The starting design is a two-helix minibinder that lies against a mostly helical face of its target, a hemerythrin family protein from Rhodospirillales.

Target sequence: MDPVVWQESWSVGNDSLDDDHKRLVSIINRVSDSMSDGQDPVWLLNDLKSYAKYHFDREEALMEAAEIEGLVEHKETHRMFVEWLTTLQATINLPEARFILLEAANEYLRDWLGRHILGTDMQYKGRI

Starting binder: QSEREERRRAIAILERSIARLRASRRRIEAESGPDDEYAPSMIEMMDRQISTLEQALDILRRAQ

Here is the predicted structure of the unmutated complex.
Amino acid sequence: MDPVVWQESWSVGNDSLDDDHKRLVSIINRVSDSMSDGQDPVWLLNDLKSYAKYHFDREEALMEAAEIEGLVEHKETHRMFVEWLTTLQATINLPEARFILLEAANEYLRDWLGRHILGTDMQYKGRI
Amino acid sequence: QSEREERRRAIAILERSIARLRASRRRIEAESGPDDEYAPSMIEMMDRQISTLEQALDILRRAQ
């Protein structure tokens, strides 16, 4: 399975947030690799959730200080992502559902960051 | 016995998460206009999340 590769077109014009996004790409690729190799991704999902929360808090604070429109919707996107990961973590140890949840996580995570950046974060590019 | 409790807890978690996702989906759809370029992608991703959780929920309910 090909890794998610950082694209320069994904830059939001803020070096710190771009570094956060690069780190999220790295963690998502490690989760995907672990699932493909049949290894247990639980630690990586914990790392992803923790880093995503750290990144979202910083991003939201910058958006709020700059009075960026659409902050409420942006926060909702972040909340739904964290809730999805929390649901996955709470249910992934049940053997009956494990395969379905892992397959969905792999598919979803690979698409999520790029779609979020291009669909949502570009609205604040150059303003934070 | 412990396994049955874990399954019941997981079922409840899935039910709550699906309900919250559906409520959010309804809100986004109701508040978006025909020119909203952002909402269709978000709704598509939410529908994928809901479908996956519903499949897991069905599996766990049948295992009871």
């Amino acid at each position: 399975m090909d890794p998610v590769v950082w694209q320069e077109s994904w830059s939001v014009g803020n070096d710190s947030l771009d570094d956060d996004h690069k780190r999220l790409v790295s963690i998502i690729n490690r989760v995907s690799d672990s699932m493909s190799d049949g290894q247990d991704p639980v630690w990586l999902l914990n790392d992803l959730k923790s880093y995503a929360k750290y990144h979202f808090d910083r991003e939201e604070a910058l958006m709020e200080a700059a009075e960026i429109e659409g902050l409420v919707e942006h926060k909702e996107t972040h909340r739904m992502f964290v809730e999805w990961l929390t649901t996955l973590q709470a249910t992934i140890n049940l053997p009956e559902a494990r395969f379905i949840l892992l397959e969905a996580a792999n598919e979803y995570l690979r698409d999520w960051l790029g779609r979020h950046i291009l669909g949502t974060d570009m609205q604040y590019k150059g303003r934070i | 016995q412990s396994e049955r409790e874990e399954r019941r807890r997981a079922i409840a978690i899935l039910e709550r998460s699906i309900a919250r996702l559906r409520a959010s989906r309804r809100r986004i759809e109701a508040e978006s206009g025909p020119d909203d370029e952002y909402a269709p992608s978000m709704i598509e991703m939410m529908d994928r999340q809901i479908s996956t959780l519903e499949q897991a929920l069905d599996i766990l309910r049948r295992a009871q």

The binder's first helix forms salt bridges with target Glu76, Glu83 and Glu96, while its second covers target Met80, Trp84, Leu101 and Tyr108. All structures and binding outcomes here are predictions from a modelled interface, not measurements. Each step makes substitutions in the running best binder, initially this one.

What happens with tyrosine in place of Glu3, tryptophan in place of Met45 and lysine in place of Ala56?

Result: Computed binding goes down. The binder sits differently, with Trp45 reaching target Trp84 and Ala104 but losing methionine's contacts with target Trp112 and Arg115. Position 56 leaves target Leu101 for Glu96.

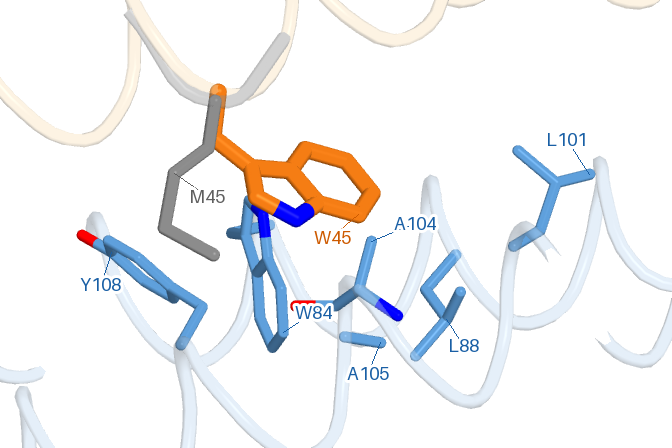
Tryptophan (orange) in place of Met45 (gray), near target Trp84, Ala104 and Tyr108 (blue), with the old binder overlaid on the new pose. In every panel, a dashed line is a polar contact in that particular model; the text follows the consensus of the predictions, so the two can differ.

What about leucine in place of Glu6, valine in place of Arg7 and methionine in place of Leu14?

Result: The design ranks far lower and cannot be placed reliably. Valine cannot keep arginine's salt bridge to target Glu96, which may contribute.

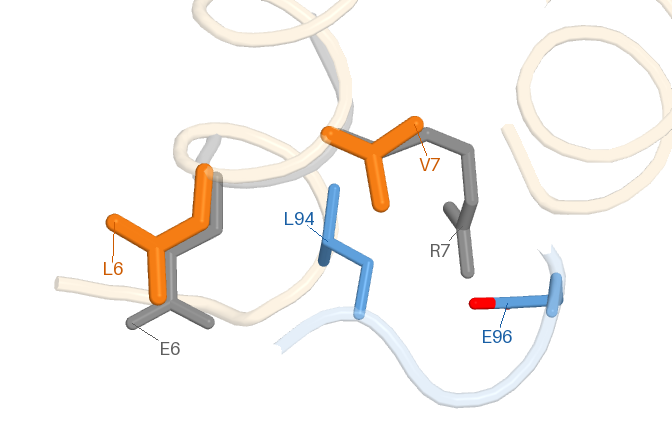
Valine in place of Arg7 and leucine in place of Glu6, overlaid on the earlier pose near target Leu94 and Glu96.

How do tyrosine in place of Glu3, methionine in place of Leu14 and arginine in place of Leu60 fare?

Result: They are expected to hurt greatly, and the binder's position becomes uncertain. Its two leucines had rested against target Thr91, Leu94 and Ala97, a patch that may not welcome arginine's charge.

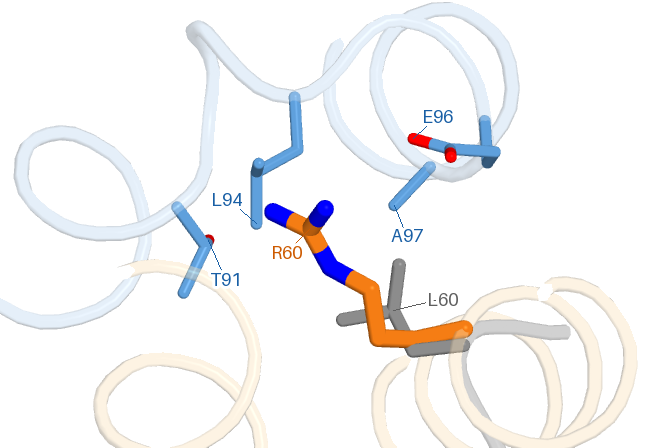
Arginine in place of Leu60, overlaid on the earlier pose near target Leu94, Glu96 and Ala97.

What follows from tyrosine in place of Ala10, glutamine in place of Arg48 and proline in place of Gln49?

Result: Computed binding goes up sharply, and this becomes the running best. Binder Tyr10 offers target Leu94 a broader surface than alanine did. Position 48 gives up a salt bridge to target Asp111, but sheds a like charge beside Arg115 and meets Tyr108. Proline often strains helices, yet its nonpolar ring may suit target Trp84 and Tyr108. No single substitution can be credited.

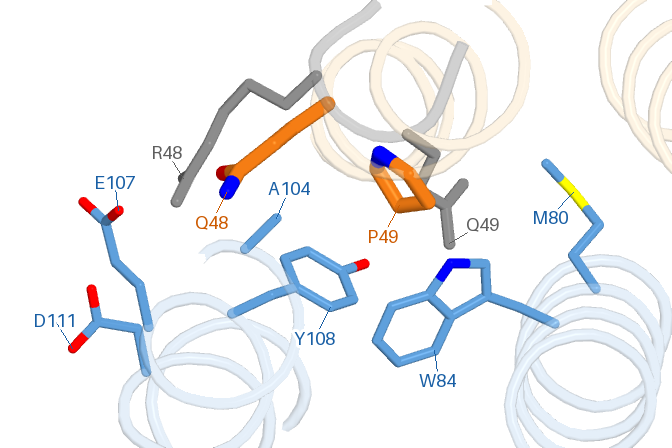
Glutamine in place of Arg48 and proline in place of Gln49, near target Trp84, Tyr108 and Asp111.

What about threonine in place of Ile13, alanine in place of Ile59 and tyrosine in place of Leu60?

Result: This variant ranks lower. Tyrosine keeps leucine's partners, but the smaller residues at 13 and 59 only graze target Ala90, Glu96 and Ile100, suggesting lost packing.

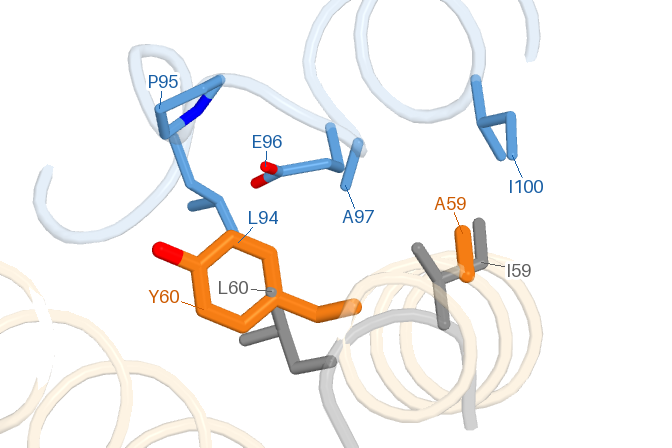
Tyrosine in place of Leu60 and alanine in place of Ile59, near target Leu94, Glu96 and Ile100.

How do aspartate in place of Pro49, glutamine in place of Leu53 and asparagine in place of Ile59 fare?

Result: They are predicted to destabilize the complex severely, and no dependable arrangement emerges. Binder Pro49 and Leu53 had covered target Trp84, where burying polar groups is probably costly.

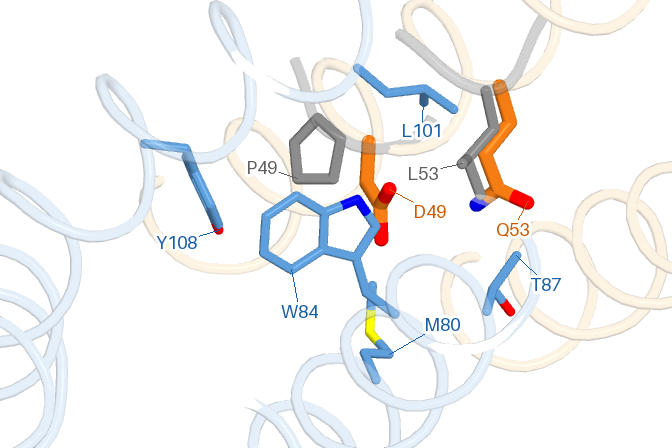
Aspartate in place of Pro49 and glutamine in place of Leu53, overlaid on the earlier pose near target Trp84 and Tyr108.

What happens with aspartate in place of Ser17, lysine in place of Arg27 and lysine in place of Met46?

Result: The model finds binding far less likely and cannot settle on a placement. Aspartate may repel target Glu83, serine's former hydrogen-bond partner, while binder Lys46 would bring charge against nonpolar target Met80.

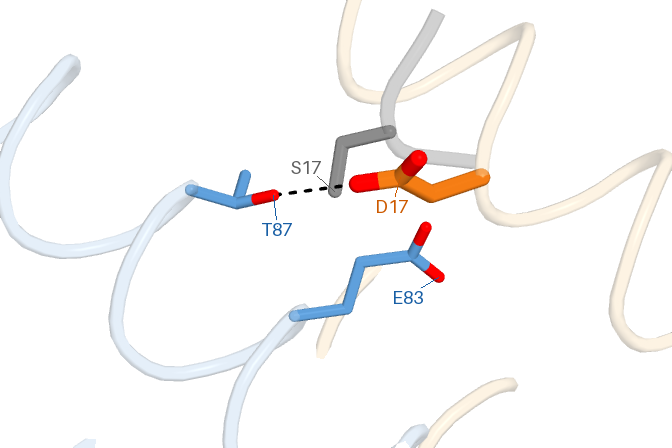
Aspartate in place of Ser17, with target Glu83 and Thr87.

What about tryptophan in place of Tyr10, histidine in place of Arg20 and glutamine in place of Tyr38?

Result: Computed binding drops steeply. Tryptophan still meets target Leu94, but histidine trades the salt bridge to target Glu83 for a hydrogen bond, and glutamine leaves target Met122 for Gly119. Either exchange could matter.

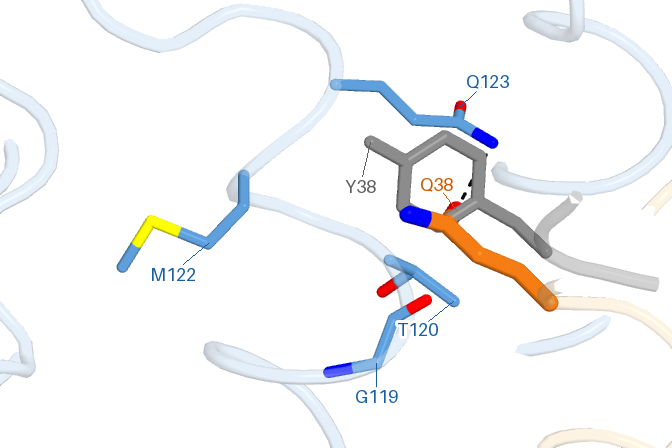
Glutamine in place of Tyr38, with target Gly119, Met122 and Gln123.

What follows from isoleucine in place of Leu21, glutamine in place of Glu31 and lysine in place of Leu60?

Result: The design ranks much lower, with no trustworthy pose. Isoleucine's different branching may fit poorly against target Met80, and lysine may suit target Leu94 less than leucine does.

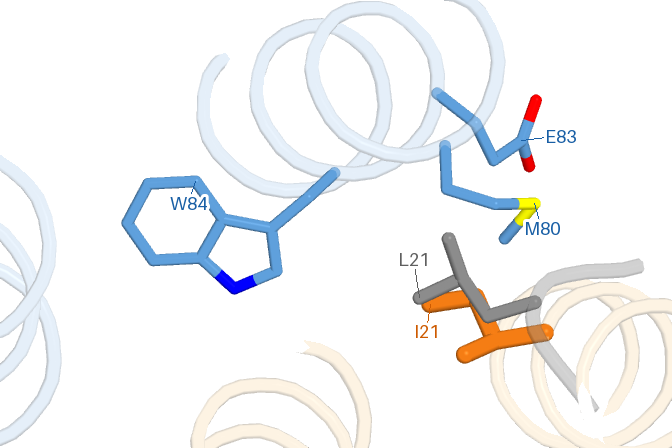
Isoleucine in place of Leu21, with target Met80, Glu83 and Trp84.

How do arginine in place of Tyr10, proline in place of Asp36 and valine in place of Gln48 fare?

Result: They are expected to hurt. Contacts with target Leu94 and Tyr108 persist, and proline removes a like charge near target Glu73. The cost may be indirect, since binder Tyr38 loses its hold on target Met122.

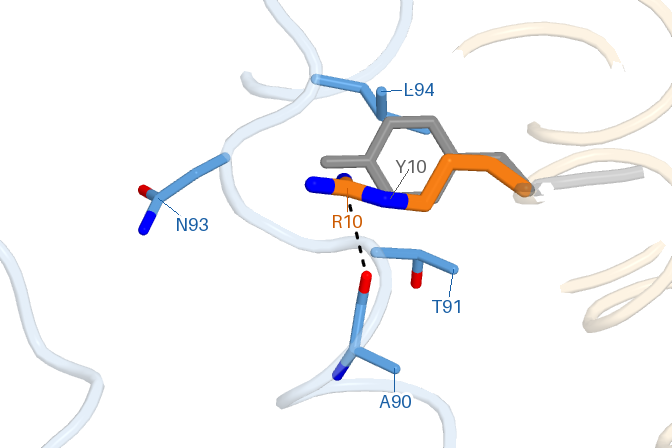
Arginine in place of Tyr10, with target Ala90 and Leu94.

What happens with tyrosine in place of Met42, isoleucine in place of Gln48 and tryptophan in place of Thr52?

Result: Binding is less likely, by the model. Tyrosine adds hydrogen bonds to target His74 and Gln123, and tryptophan reaches target Trp84 and Leu88. However, the first helix loses packing against target Glu76 and Thr87, perhaps displaced by the extra bulk.

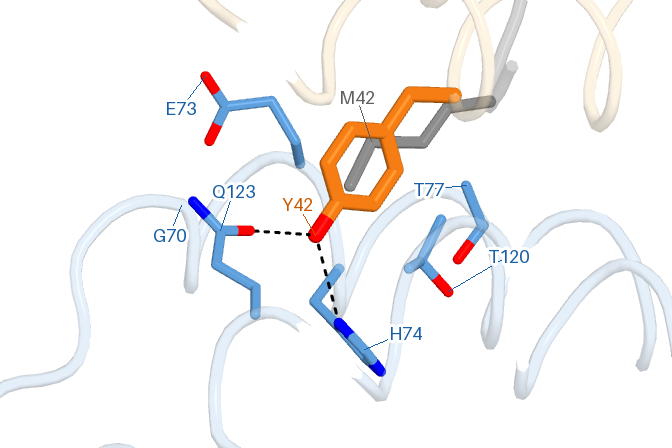
Tyrosine in place of Met42, with target His74, Thr77 and Gln123.

What about asparagine in place of Arg7, glutamine in place of Leu14 and valine in place of Glu44?

Result: The complex is predicted to be strongly destabilized. Glutamine gains a hydrogen bond to target Thr91, but the salt bridge to target Glu96 disappears, again suggesting a role for binder Arg7.

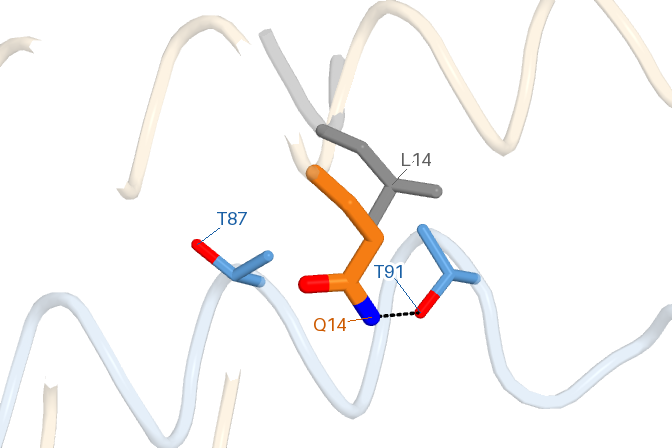
Glutamine in place of Leu14, with target Thr87 and Thr91.

How do aspartate in place of Ser24, glutamate in place of Met42 and tyrosine in place of Leu60 fare?

Result: Together they are expected to help, and all three join the running best. Aspartate forms a salt bridge with target Arg79, despite nearby Glu76 and Glu83. Glutamate hydrogen-bonds to target His116 and Thr120, and tyrosine to the backbone of target Thr91. The same tyrosine appeared in a lower-ranked variant, so its value may depend on the accompanying substitutions.

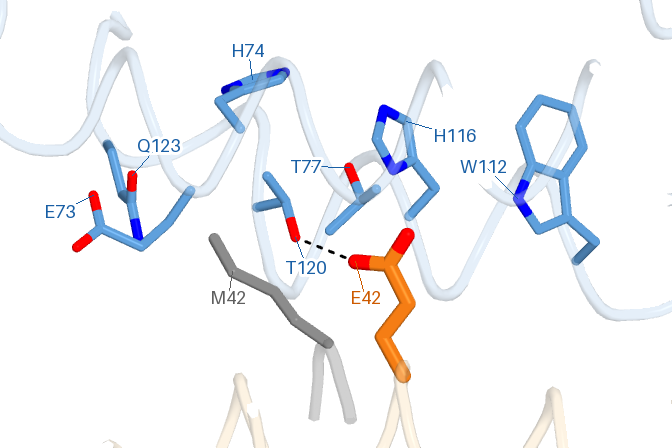
Glutamate in place of Met42, with target Thr77, His116 and Thr120.

What follows from glycine in place of Ser17, glutamate in place of Leu21 and isoleucine in place of Met46?

Result: Computed binding falls a long way. The binder shifts and all three positions disengage, losing hydrogen bonds to target Glu83 and Thr87 and packing around Met80. Glycine may also loosen the helix.

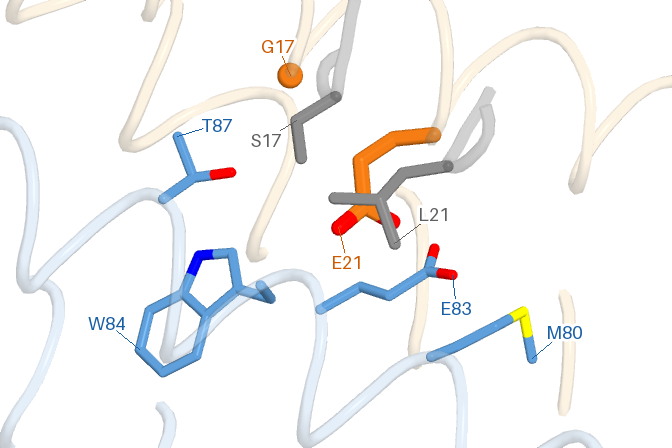
Glutamate in place of Leu21 and glycine in place of Ser17, with target Met80, Glu83 and Thr87.

What happens with glutamate in place of Leu21, isoleucine in place of Met46 and alanine in place of Ile59?

Result: The variant ranks far lower. It docks differently, moving position 21 from target Met80, Glu83 and Trp84 over to Ile100. Glutamate plausibly fits badly in that original nonpolar, acid-edged site.

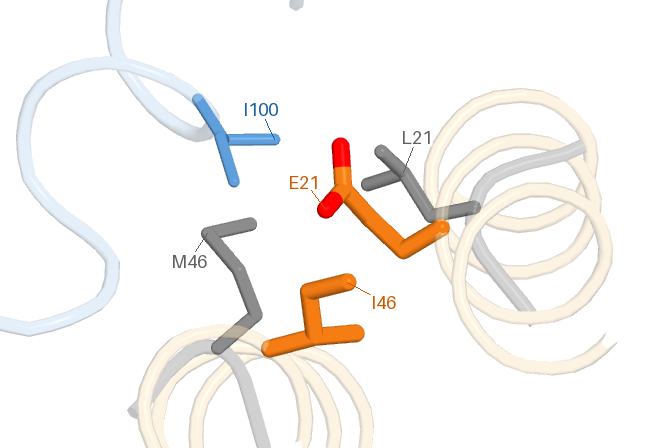
Glutamate in place of Leu21 and isoleucine in place of Met46, with target Ile100 and the old binder overlaid on the new pose.

What about glutamate in place of Tyr10, serine in place of Pro49 and valine in place of Leu53?

Result: They are expected to hurt badly. Glutamate keeps only target Leu94 among tyrosine's partners. Serine hydrogen-bonds to target Trp84, but neither it nor valine preserves the packing on that ring, a likely cost.

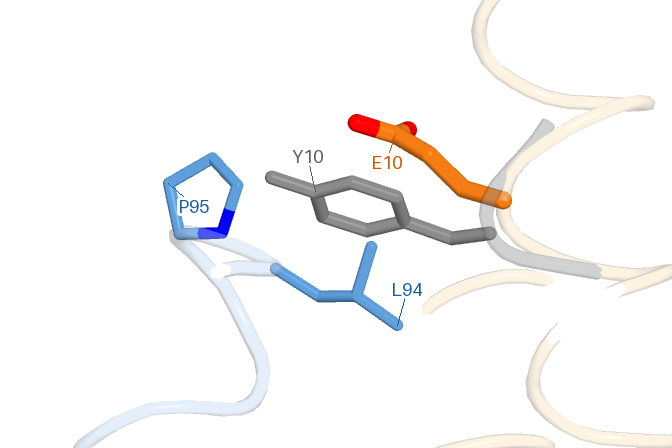
Glutamate in place of Tyr10, near target Leu94 and Pro95, with the old binder overlaid on the new pose.

The overall best design carries Tyr10, Asp24, Glu42, Gln48, Pro49 and Tyr60. It ranks far higher than the start, with a confidently predicted interface.

Final binder: QSEREERRRYIAILERSIARLRADRRRIEAESGPDDEYAPSEIEMMDQPISTLEQALDIYRRAQ

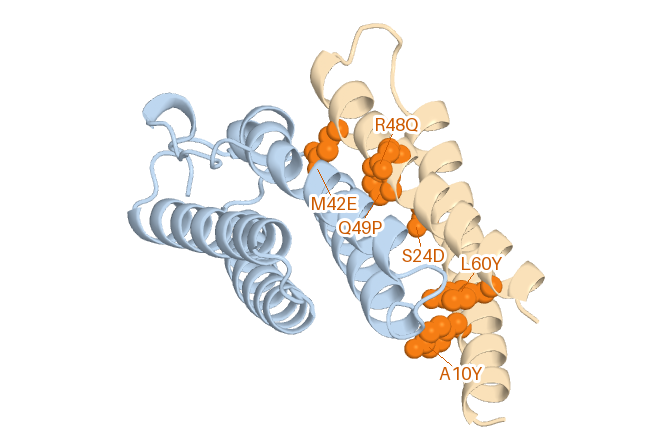
The final complex, with the target pale blue, the binder pale orange and the substituted side chains as orange spheres.

The predictions favor a nonpolar center, with binder Leu21, Met46, Pro49 and Leu53 covering target Met80, Trp84 and Tyr108, and binder Met45 reaching target Trp112. Toward target Thr91, Leu94 and Ala97, they favor tyrosines at binder positions 10 and 60 alongside aliphatic side chains at 13, 14 and 59.

Around that center, they favor matched polar partners: binder Arg7, Arg20 and Arg27 for target Glu96, Glu83 and Glu76; binder Asp24 for target Arg79; binder Ser17 for target Glu83 and Thr87; and binder Glu42 for target His116 and Thr120. Because substitutions came in groups, these preferences are inferences. They argue against putting charge in the center, shrinking its side chains, removing the first helix's salt bridges, or adding bulk at 45 or 52 merely to gain contacts.